User: The target is a phage tail protein from Burkholderiales, possibly a single domain of it: MAFNLTPTETFKETVTVNVKQANGGWKQDSYIGEFKRASEEERKALAALSDVDLVRDRLVGWSMKDDNKNDVPFTPENLDALCSFTAAVRETAVTFWQANLGAKQKN

The starting nanobody, numbered sequentially along its chain: QVQLVESGGGLVQPGRSLRLSCAASGYGLNKYSRAWYRQAPGKQRELVASIGVNGVPFYADSVKGRFTISRDNGKNTVYLQMNSLKPEDTAVYYCNVGNGFYWGQGTQVTVSS

Predicted starting complex, target first:
Amino acid sequence: MAFNLTPTETFKETVTVNVKQANGGWKQDSYIGEFKRASEEERKALAALSDVDLVRDRLVGWSMKDDNKNDVPFTPENLDALCSFTAAVRETAVTFWQANLGAKQKN
Amino acid sequence: QVQLVESGGGLVQPGRSLRLSCAASGYGLNKYSRAWYRQAPGKQRELVASIGVNGVPFYADSVKGRFTISRDNGKNTVYLQMNSLKPEDTAVYYCNVGNGFYWGQGTQVTVSS
């Protein structure tokens, strides 16, 4: 019945990363990222960014715990660590685009 | 340490213009987006404009067409050109770096006849 033309400025989505282990197995790590929504006006310019530049621009917070169940706060230093982890930054960028495409279709 | 200093606020009549500046000190800040937020008394802080690493701007609907954000990475400075000011634009304007990592202390903009 209804169509909201004014979606939220941010959205949350789970980022899941499959991490190859030294023993040859796989471990699935995840966190909940909060992202700035991209408008149709922004889409082309954002698509030209590297994954790292996109993530630094769009990721505005997270809910993340380490293997000891301690909170990993959203700080410049921890964002740098995420961005140095190739699989994590790529999956974060992919997750952003997949979630944002639905918001752009509704705009 | 990162320090942000806003300037350019003031009292102006409706229809007039102001230009805000935010000078940042610190290393490695070009990798971050820059933004202006504002907060009127009794209201939540709201995004006014942001500008990404590659210079792509975003504007709140309420200011689109009237305000222009820009950045000068060489001077570590972000600007907000505010044209056609309205009483509703009255607020404290805050500079932000890194999507909330670093904030200035704010500069008052008052638009009153």
């Amino acid at each position: 019945m209804a169509f909201n033309l004014t979606p939220t400025e941010t959205f949350k989505e789970t980022v899941t990363v499959n991490v190859k282990q030294a023993n040859g197995g796989w471990k699935q790590d995840s966190y909940i990222g909060e992202f700035k929504r991209a408008s149709e006006e922004e889409r082309k310019a954002l698509a030209a960014l590297s994954d790292v530049d996109l993530v630094r621009d769009r990721l505005v917070g997270w809910s993340m715990k380490d293997d000891n169940k301690n909170d990993v706060p959203f700080t410049p230093e921890n964002l740098d660590a995420l961005c140095s982890f190739t699989a994590a930054v790529r999956e974060t960028a992919v997750t952003f685009w997949q979630a944002n495409l639905g918001a752009k279709q509704k705009n | 340490q990162v320090q942000l200093v806003e300037s350019g606020g003031g009292l102006v009549q409706p229809g007039r213009s102001l230009r805000l500046s935010c000078a940042a000190s610190g290393y490695g800040l070009n990798k971050y987006s820059r933004a202006w937020y504002r907060q009127a008394p009794g209201k939540q802080r709201e995004l006014v404009a942001s500008i990404g690493v590659n210079g792509v701007p975003f504007y709140a609907d309420s200011v689109k067409g009237r305000f222009t954000i820009s950045r000068d990475n060489g001077k570590n400075t972000v600007y907000l050109q505010m044209n056609s000011l309205k009483p509703e634009d009255t607020a404290v304007y805050y500079c932000n770096v890194g999507n909330g990592f670093y904030w200035g202390q704010g500069t008052q903009v008052t638009v009153s006849s």

Reply: All structures and binding effects here come from prediction, not from experiment.

User: The first mutant is S33T/F101I. The binder's Ser33, in CDR1, grazes target Lys36 and Asp57, while Phe101, in CDR3, packs against target Phe74, Thr75, Pro76 and Leu79. What happens?

Reply: Predicted binding is much weaker, and no reliable pose emerges. Losing the ring from that largely nonpolar patch is a plausible cause, though the mutations aren't separated here.

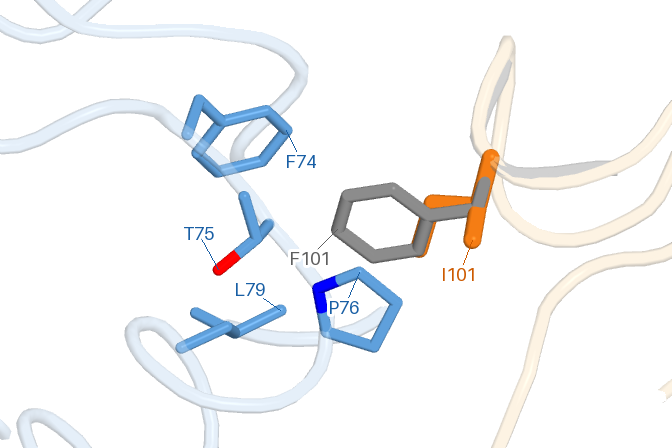
F101I overlaid on the earlier pose beside target Phe74, Thr75, Pro76 and Leu79, with the old side chain gray, the new one orange and target residues blue. Dashes in these pictures mark polar contacts in a single prediction; the description keeps to bonds found in a majority of the models.

User: What about F101H alone, at the same patch?

Reply: It is predicted to destabilize the complex greatly, again leaving the pose uncertain. Histidine is aromatic, but probably too small and polar to replace phenylalanine here.

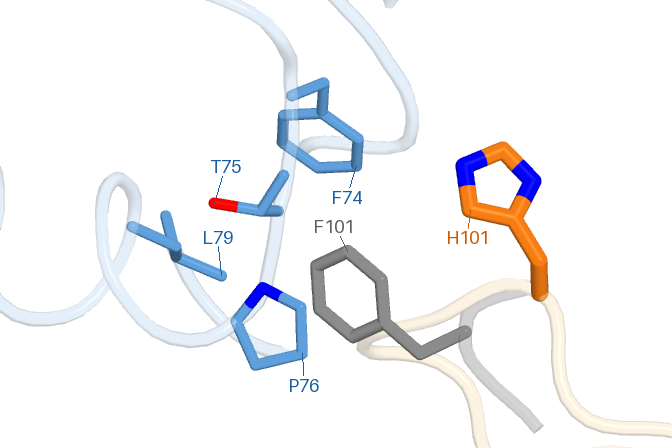
F101H overlaid on the earlier pose, with target Phe74, Thr75, Pro76 and Leu79.

User: And K31R/R34M/G52I? In CDR1, Lys31 lies against the like-charged target Arg56 and forms a salt bridge with Asp80, while Arg34 has no consistent contact. Gly52, in CDR2, brushes target Asp57.

Reply: Predicted binding is much stronger, making this the running best. Arg31 keeps lysine's contacts, Met34 has no consistent partner, and Ile52 packs against target Ala45 and Leu49. The binder's Tyr32 and Phe58 gain packing, while Asn54 and Asn99 lose hydrogen bonds. Filling the space beside the target helix may help, but no single mutation can be credited.

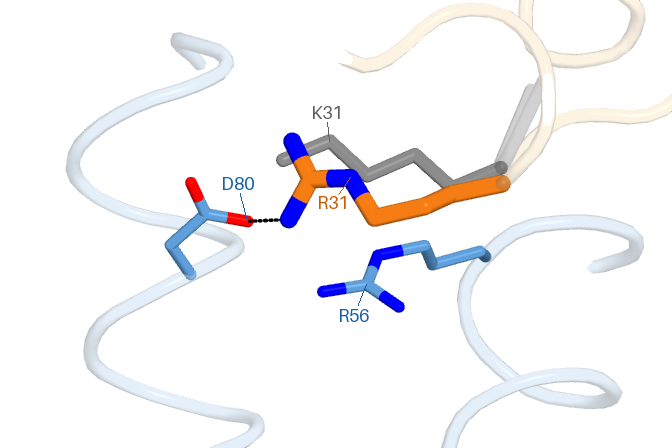
K31R with target Arg56 and Asp80.

User: How does R31Y/F58Y/N99W compare? Arg31 pairs with target Asp80, CDR2's Phe58 rests on target Glu41, Glu42 and Ala45, and CDR3's Asn99 hydrogen-bonds to the target's Arg56 backbone.

Reply: Predicted binding is weaker, so the running best stays. Tyr31 lies against Arg56 without a salt bridge, and Tyr58 retains only Glu42. Trp99 packs against target Lys36, Asp57 and Val60 and hydrogen-bonds to Asp57, apparently too little to offset the losses.

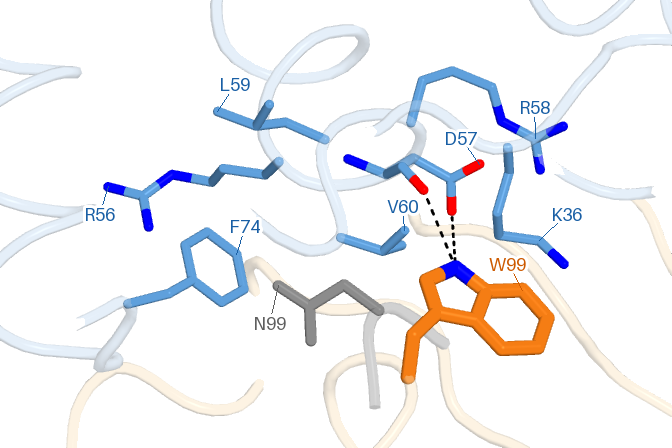
N99W amid target Lys36, Arg56, Asp57, Val60 and neighboring residues.

User: What does G98E/G100R do in CDR3? The Gly98 backbone hydrogen-bonds to target Lys36, and Gly100 has no regular partner.

Reply: The pair is predicted to destabilize the complex and is dropped. Glu98 forms a salt bridge with target Arg56, and Arg100 with Glu9. However, Glu98 sits near the negative Asp80, which loses its bridge to the binder's Arg31. The bond to Lys36 and Ile52's contact with Leu49 also go, so the new charges may cost more than they bring.

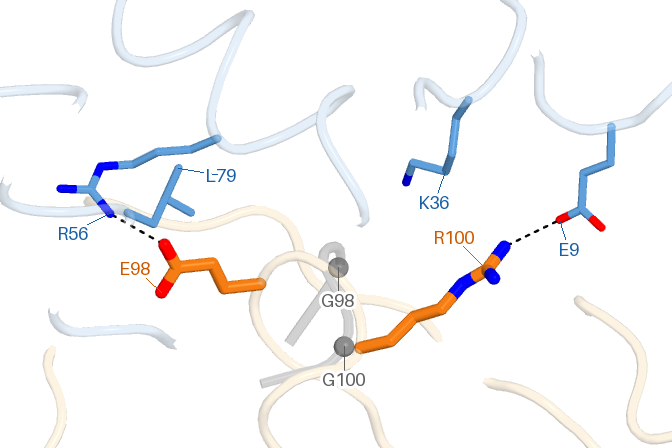
G98E/G100R with the old binder overlaid on the new pose, showing target Glu9, Lys36, Arg56 and Leu79.

User: And V53R/F101Y? CDR2's Val53 touches target Asp53, and Phe101 covers the Phe74 patch.

Reply: Predicted binding is far weaker, with no dependable pose. Arginine might be too bulky, or tyrosine's hydroxyl might suit the patch poorly; this mutant can't distinguish the two.

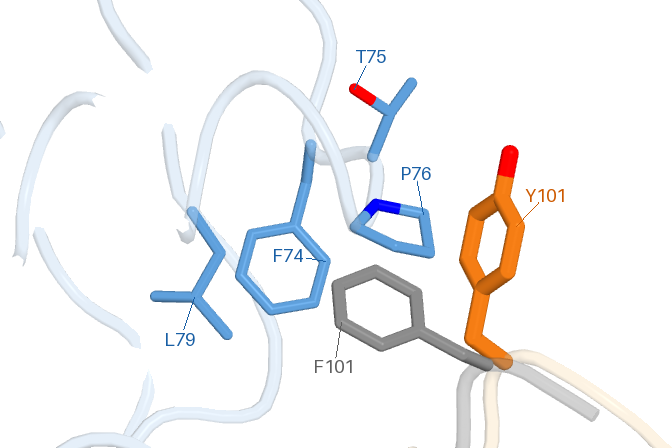
F101Y with target Phe74, Thr75, Pro76 and Leu79.

User: What about N99D/F101I? Asn99 bonds to the target's Arg56 backbone, and Phe101 sits on its usual patch.

Reply: This is predicted to destabilize the complex severely, and the binder has no trustworthy placement. Aspartate lacks asparagine's hydrogen-bond donor, but the missing ring at 101 could be explanation enough.

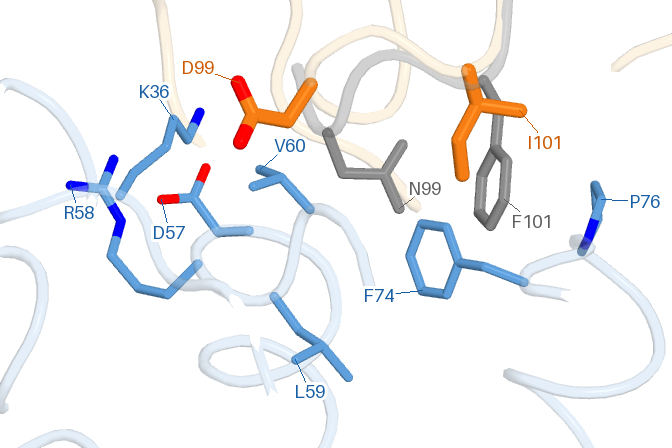
N99D/F101I overlaid on the earlier pose, with target residues including Lys36, Asp57, Val60, Phe74 and Pro76.

User: How does R31K/I52L fare? Arg31 contacts target Arg56 and Asp80, and Ile52 contacts target Ala45 and Leu49.

Reply: Predicted binding is stronger, and this becomes the running best. Lys31 keeps the same partners, while Leu52 packs against Ala45 and Leu46. The binder's Asn99 regains hydrogen bonds to target Lys36 and the Asp57 backbone, as Gly98 loses its bond to Lys36. Leucine's shape may seat the binder better, although both mutations arrive together.

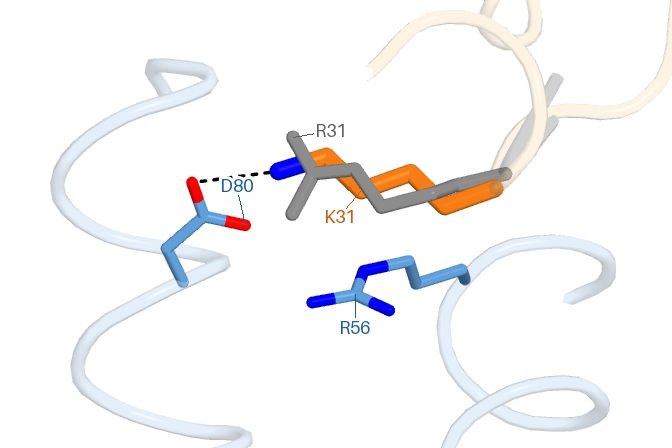
R31K with target Arg56 and Asp80.

User: Then what about K31R alone, where lysine lies against target Arg56 and pairs with Asp80?

Reply: Predicted binding is essentially unchanged, so Lys31 stays. Arginine makes the same contacts, suggesting that either positive side chain serves and that the preceding gain comes from Leu52.

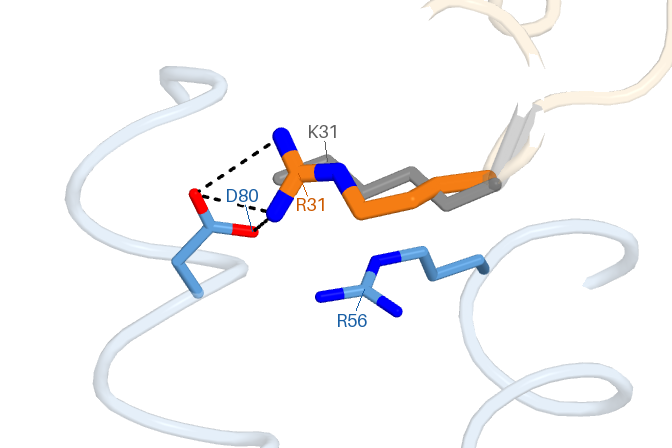
K31R beside target Arg56 and Asp80.

User: Consider F58L/N99F/Y102I. Phe58 packs against target Glu41 and Glu42. Asn99 bonds to target Lys36 and the Arg56 and Asp57 backbones, and touches Val60. CDR3's Tyr102 rests on target Pro76.

Reply: Predicted binding is much weaker. The pose shifts, with Phe99 moving onto the Phe74 patch and Phe101 losing Leu79. Leu58 touches Glu42 and Ala45, Ile102 has no lasting contact, and the binder's Asp61 approaches the like-charged Glu41. Losing Asn99's hydrogen bonds may unseat the loop, though the other mutations could contribute.

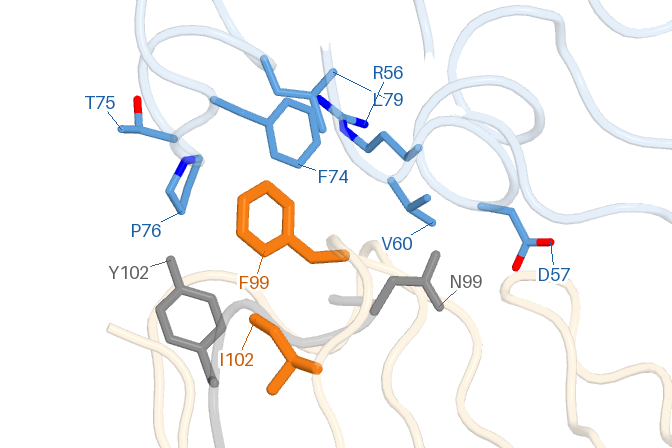
N99F/Y102I with target Arg56, Asp57, Val60, Phe74, Thr75, Pro76 and Leu79.

User: And F58W/F101W/Y102D? The old rings cover target Glu41 and Glu42, the Phe74 patch, and Pro76, respectively.

Reply: Together they are predicted to destabilize the complex greatly. Trp101 keeps phenylalanine's partners, and Trp58 packs against and hydrogen-bonds to Glu41. But Asp102 leaves Pro76, and the binder's Val56 loses target Ala45. The lost packing may matter, though the blame can't be assigned.

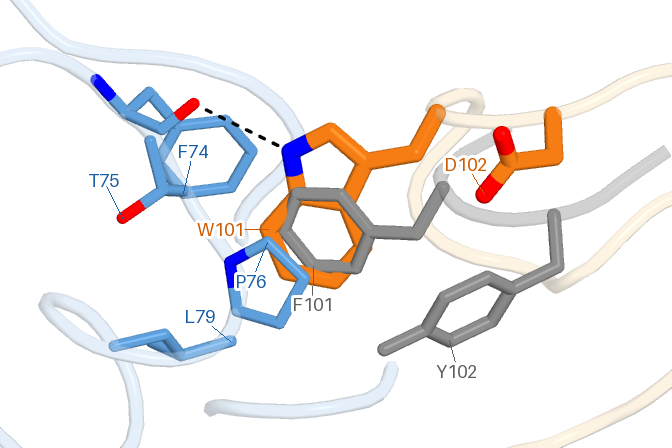
F101W/Y102D with target Phe74, Thr75, Pro76 and Leu79.

User: What does S33N do? In the running best, Ser33 hydrogen-bonds to target Asp57.

Reply: It is predicted to stabilize the complex and is carried forward. Asn33 still hydrogen-bonds to Asp57 and now packs against it too. The slightly longer polar side chain probably fits more snugly.

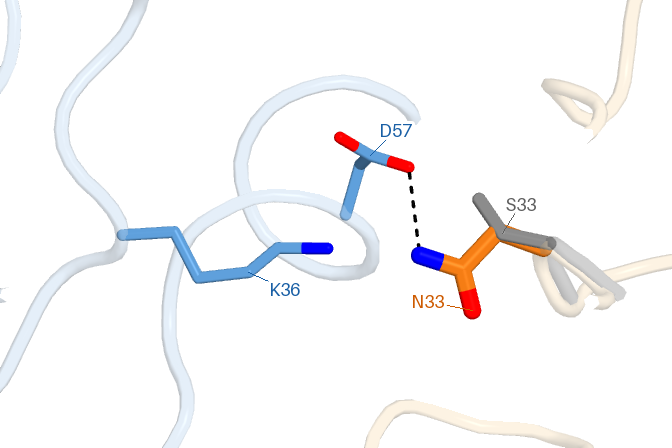
S33N with target Lys36 and Asp57.

User: And Y32R? CDR1's Tyr32 only skims target Arg56 and Pro76.

Reply: Predicted binding is weaker, so tyrosine stays. Arg32 forms a salt bridge with target Asp80, but the binder's Lys31 loses its own. The mutation seems merely to swap bridges while adding positive charge near Arg56.

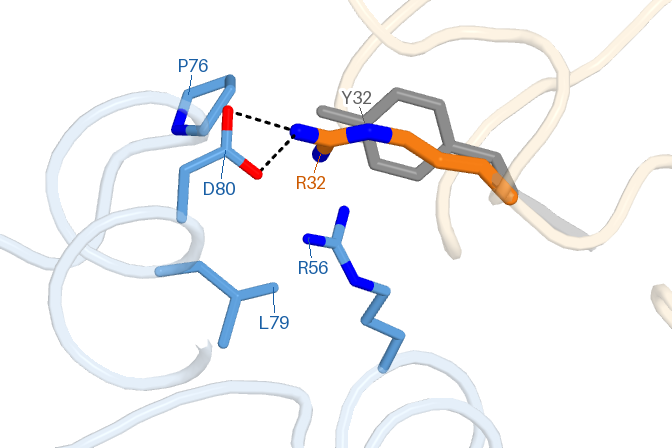
Y32R with target Arg56, Pro76, Leu79 and Asp80.

User: What about F101I by itself? Phe101 still covers target Phe74, Thr75, Pro76 and Leu79.

Reply: Predicted binding is far weaker. Ile101 reaches only Pro76, so hydrophobicity alone seems insufficient without a broad ring. This could also account for the earlier mutants containing F101I.

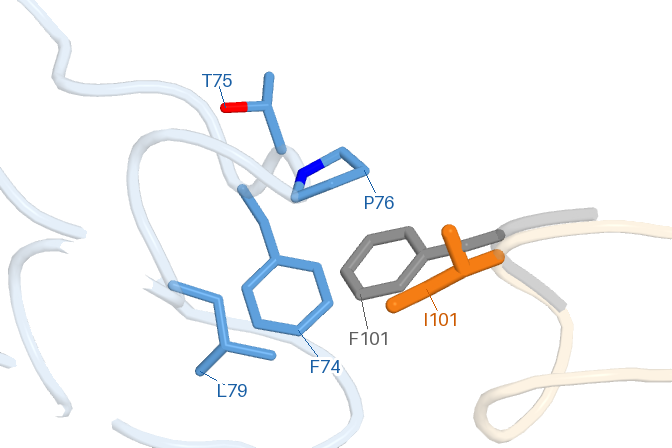
F101I with target Phe74, Thr75, Pro76 and Leu79.

User: How about N33Y, where Asn33 packs against and hydrogen-bonds to target Asp57?

Reply: The mutation is predicted to destabilize the complex sharply. Tyr33 still touches Asp57, but its hydrogen bond goes to target Lys36 instead. Serine and asparagine both bond to Asp57, so the site likely prefers a compact donor.

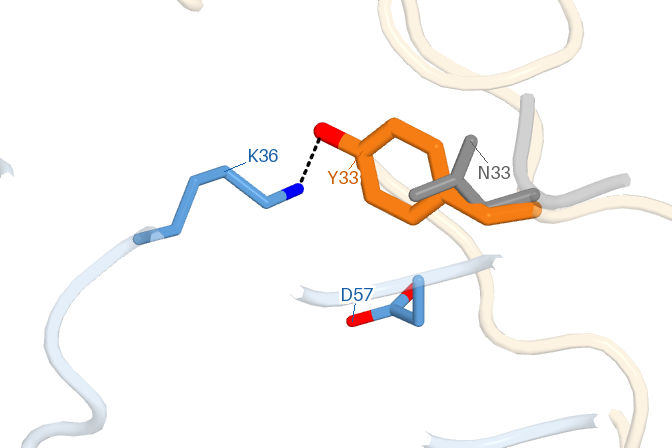
N33Y with target Lys36 and Asp57.

User: And L52P? Leu52 packs against target Ala45 and Leu46.

Reply: Predicted binding is much weaker. Pro52 merely grazes target Asp57. The binder's Asn54 trades packing on Leu49 for a hydrogen bond to Asp53, and Phe58 loses Glu41. Like glycine, proline probably can't reach the helix, and it may also distort CDR2.

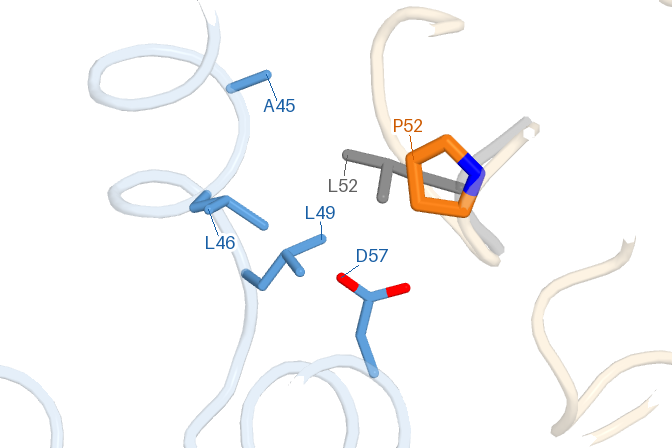
L52P with target Ala45, Leu46, Leu49 and Asp57.

User: Which design is best overall?

Reply: The one carrying S33N/R34M/G52L relative to the start. Its predicted binding is much stronger, and its interface is modelled with confidence.

Its sequence: QVQLVESGGGLVQPGRSLRLSCAASGYGLNKYNMAWYRQAPGKQRELVASILVNGVPFYADSVKGRFTISRDNGKNTVYLQMNSLKPEDTAVYYCNVGNGFYWGQGTQVTVSS

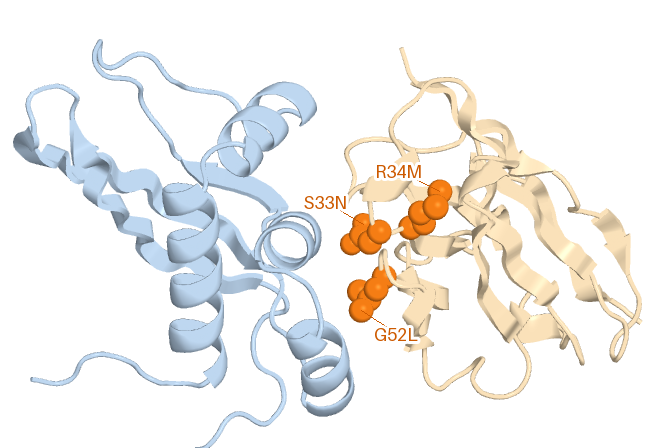
The final complex, with the target pale blue, the binder pale orange and side chains that differ from the start as orange spheres.

User: What does this target want from a binder?

Reply: The predictions favor phenylalanine at binder position 101, covering target Phe74, Thr75, Pro76 and Leu79, and leucine at 52, against target Ala45 and Leu46. They favor asparagine at 33 for target Asp57, and lysine or arginine at 31 for target Asp80.

The best design also keeps Asn99 bonded to target Lys36 and the Arg56 and Asp57 backbones, Phe58 on Glu41 and Glu42, and Tyr102 on Pro76. These positions change only in combinations, so their individual value is less certain, as is that of Met34.

The predictions disfavor isoleucine or histidine at 101, proline at 52, tyrosine at 33, and added charges that compete with the salt bridge from position 31 to target Asp80.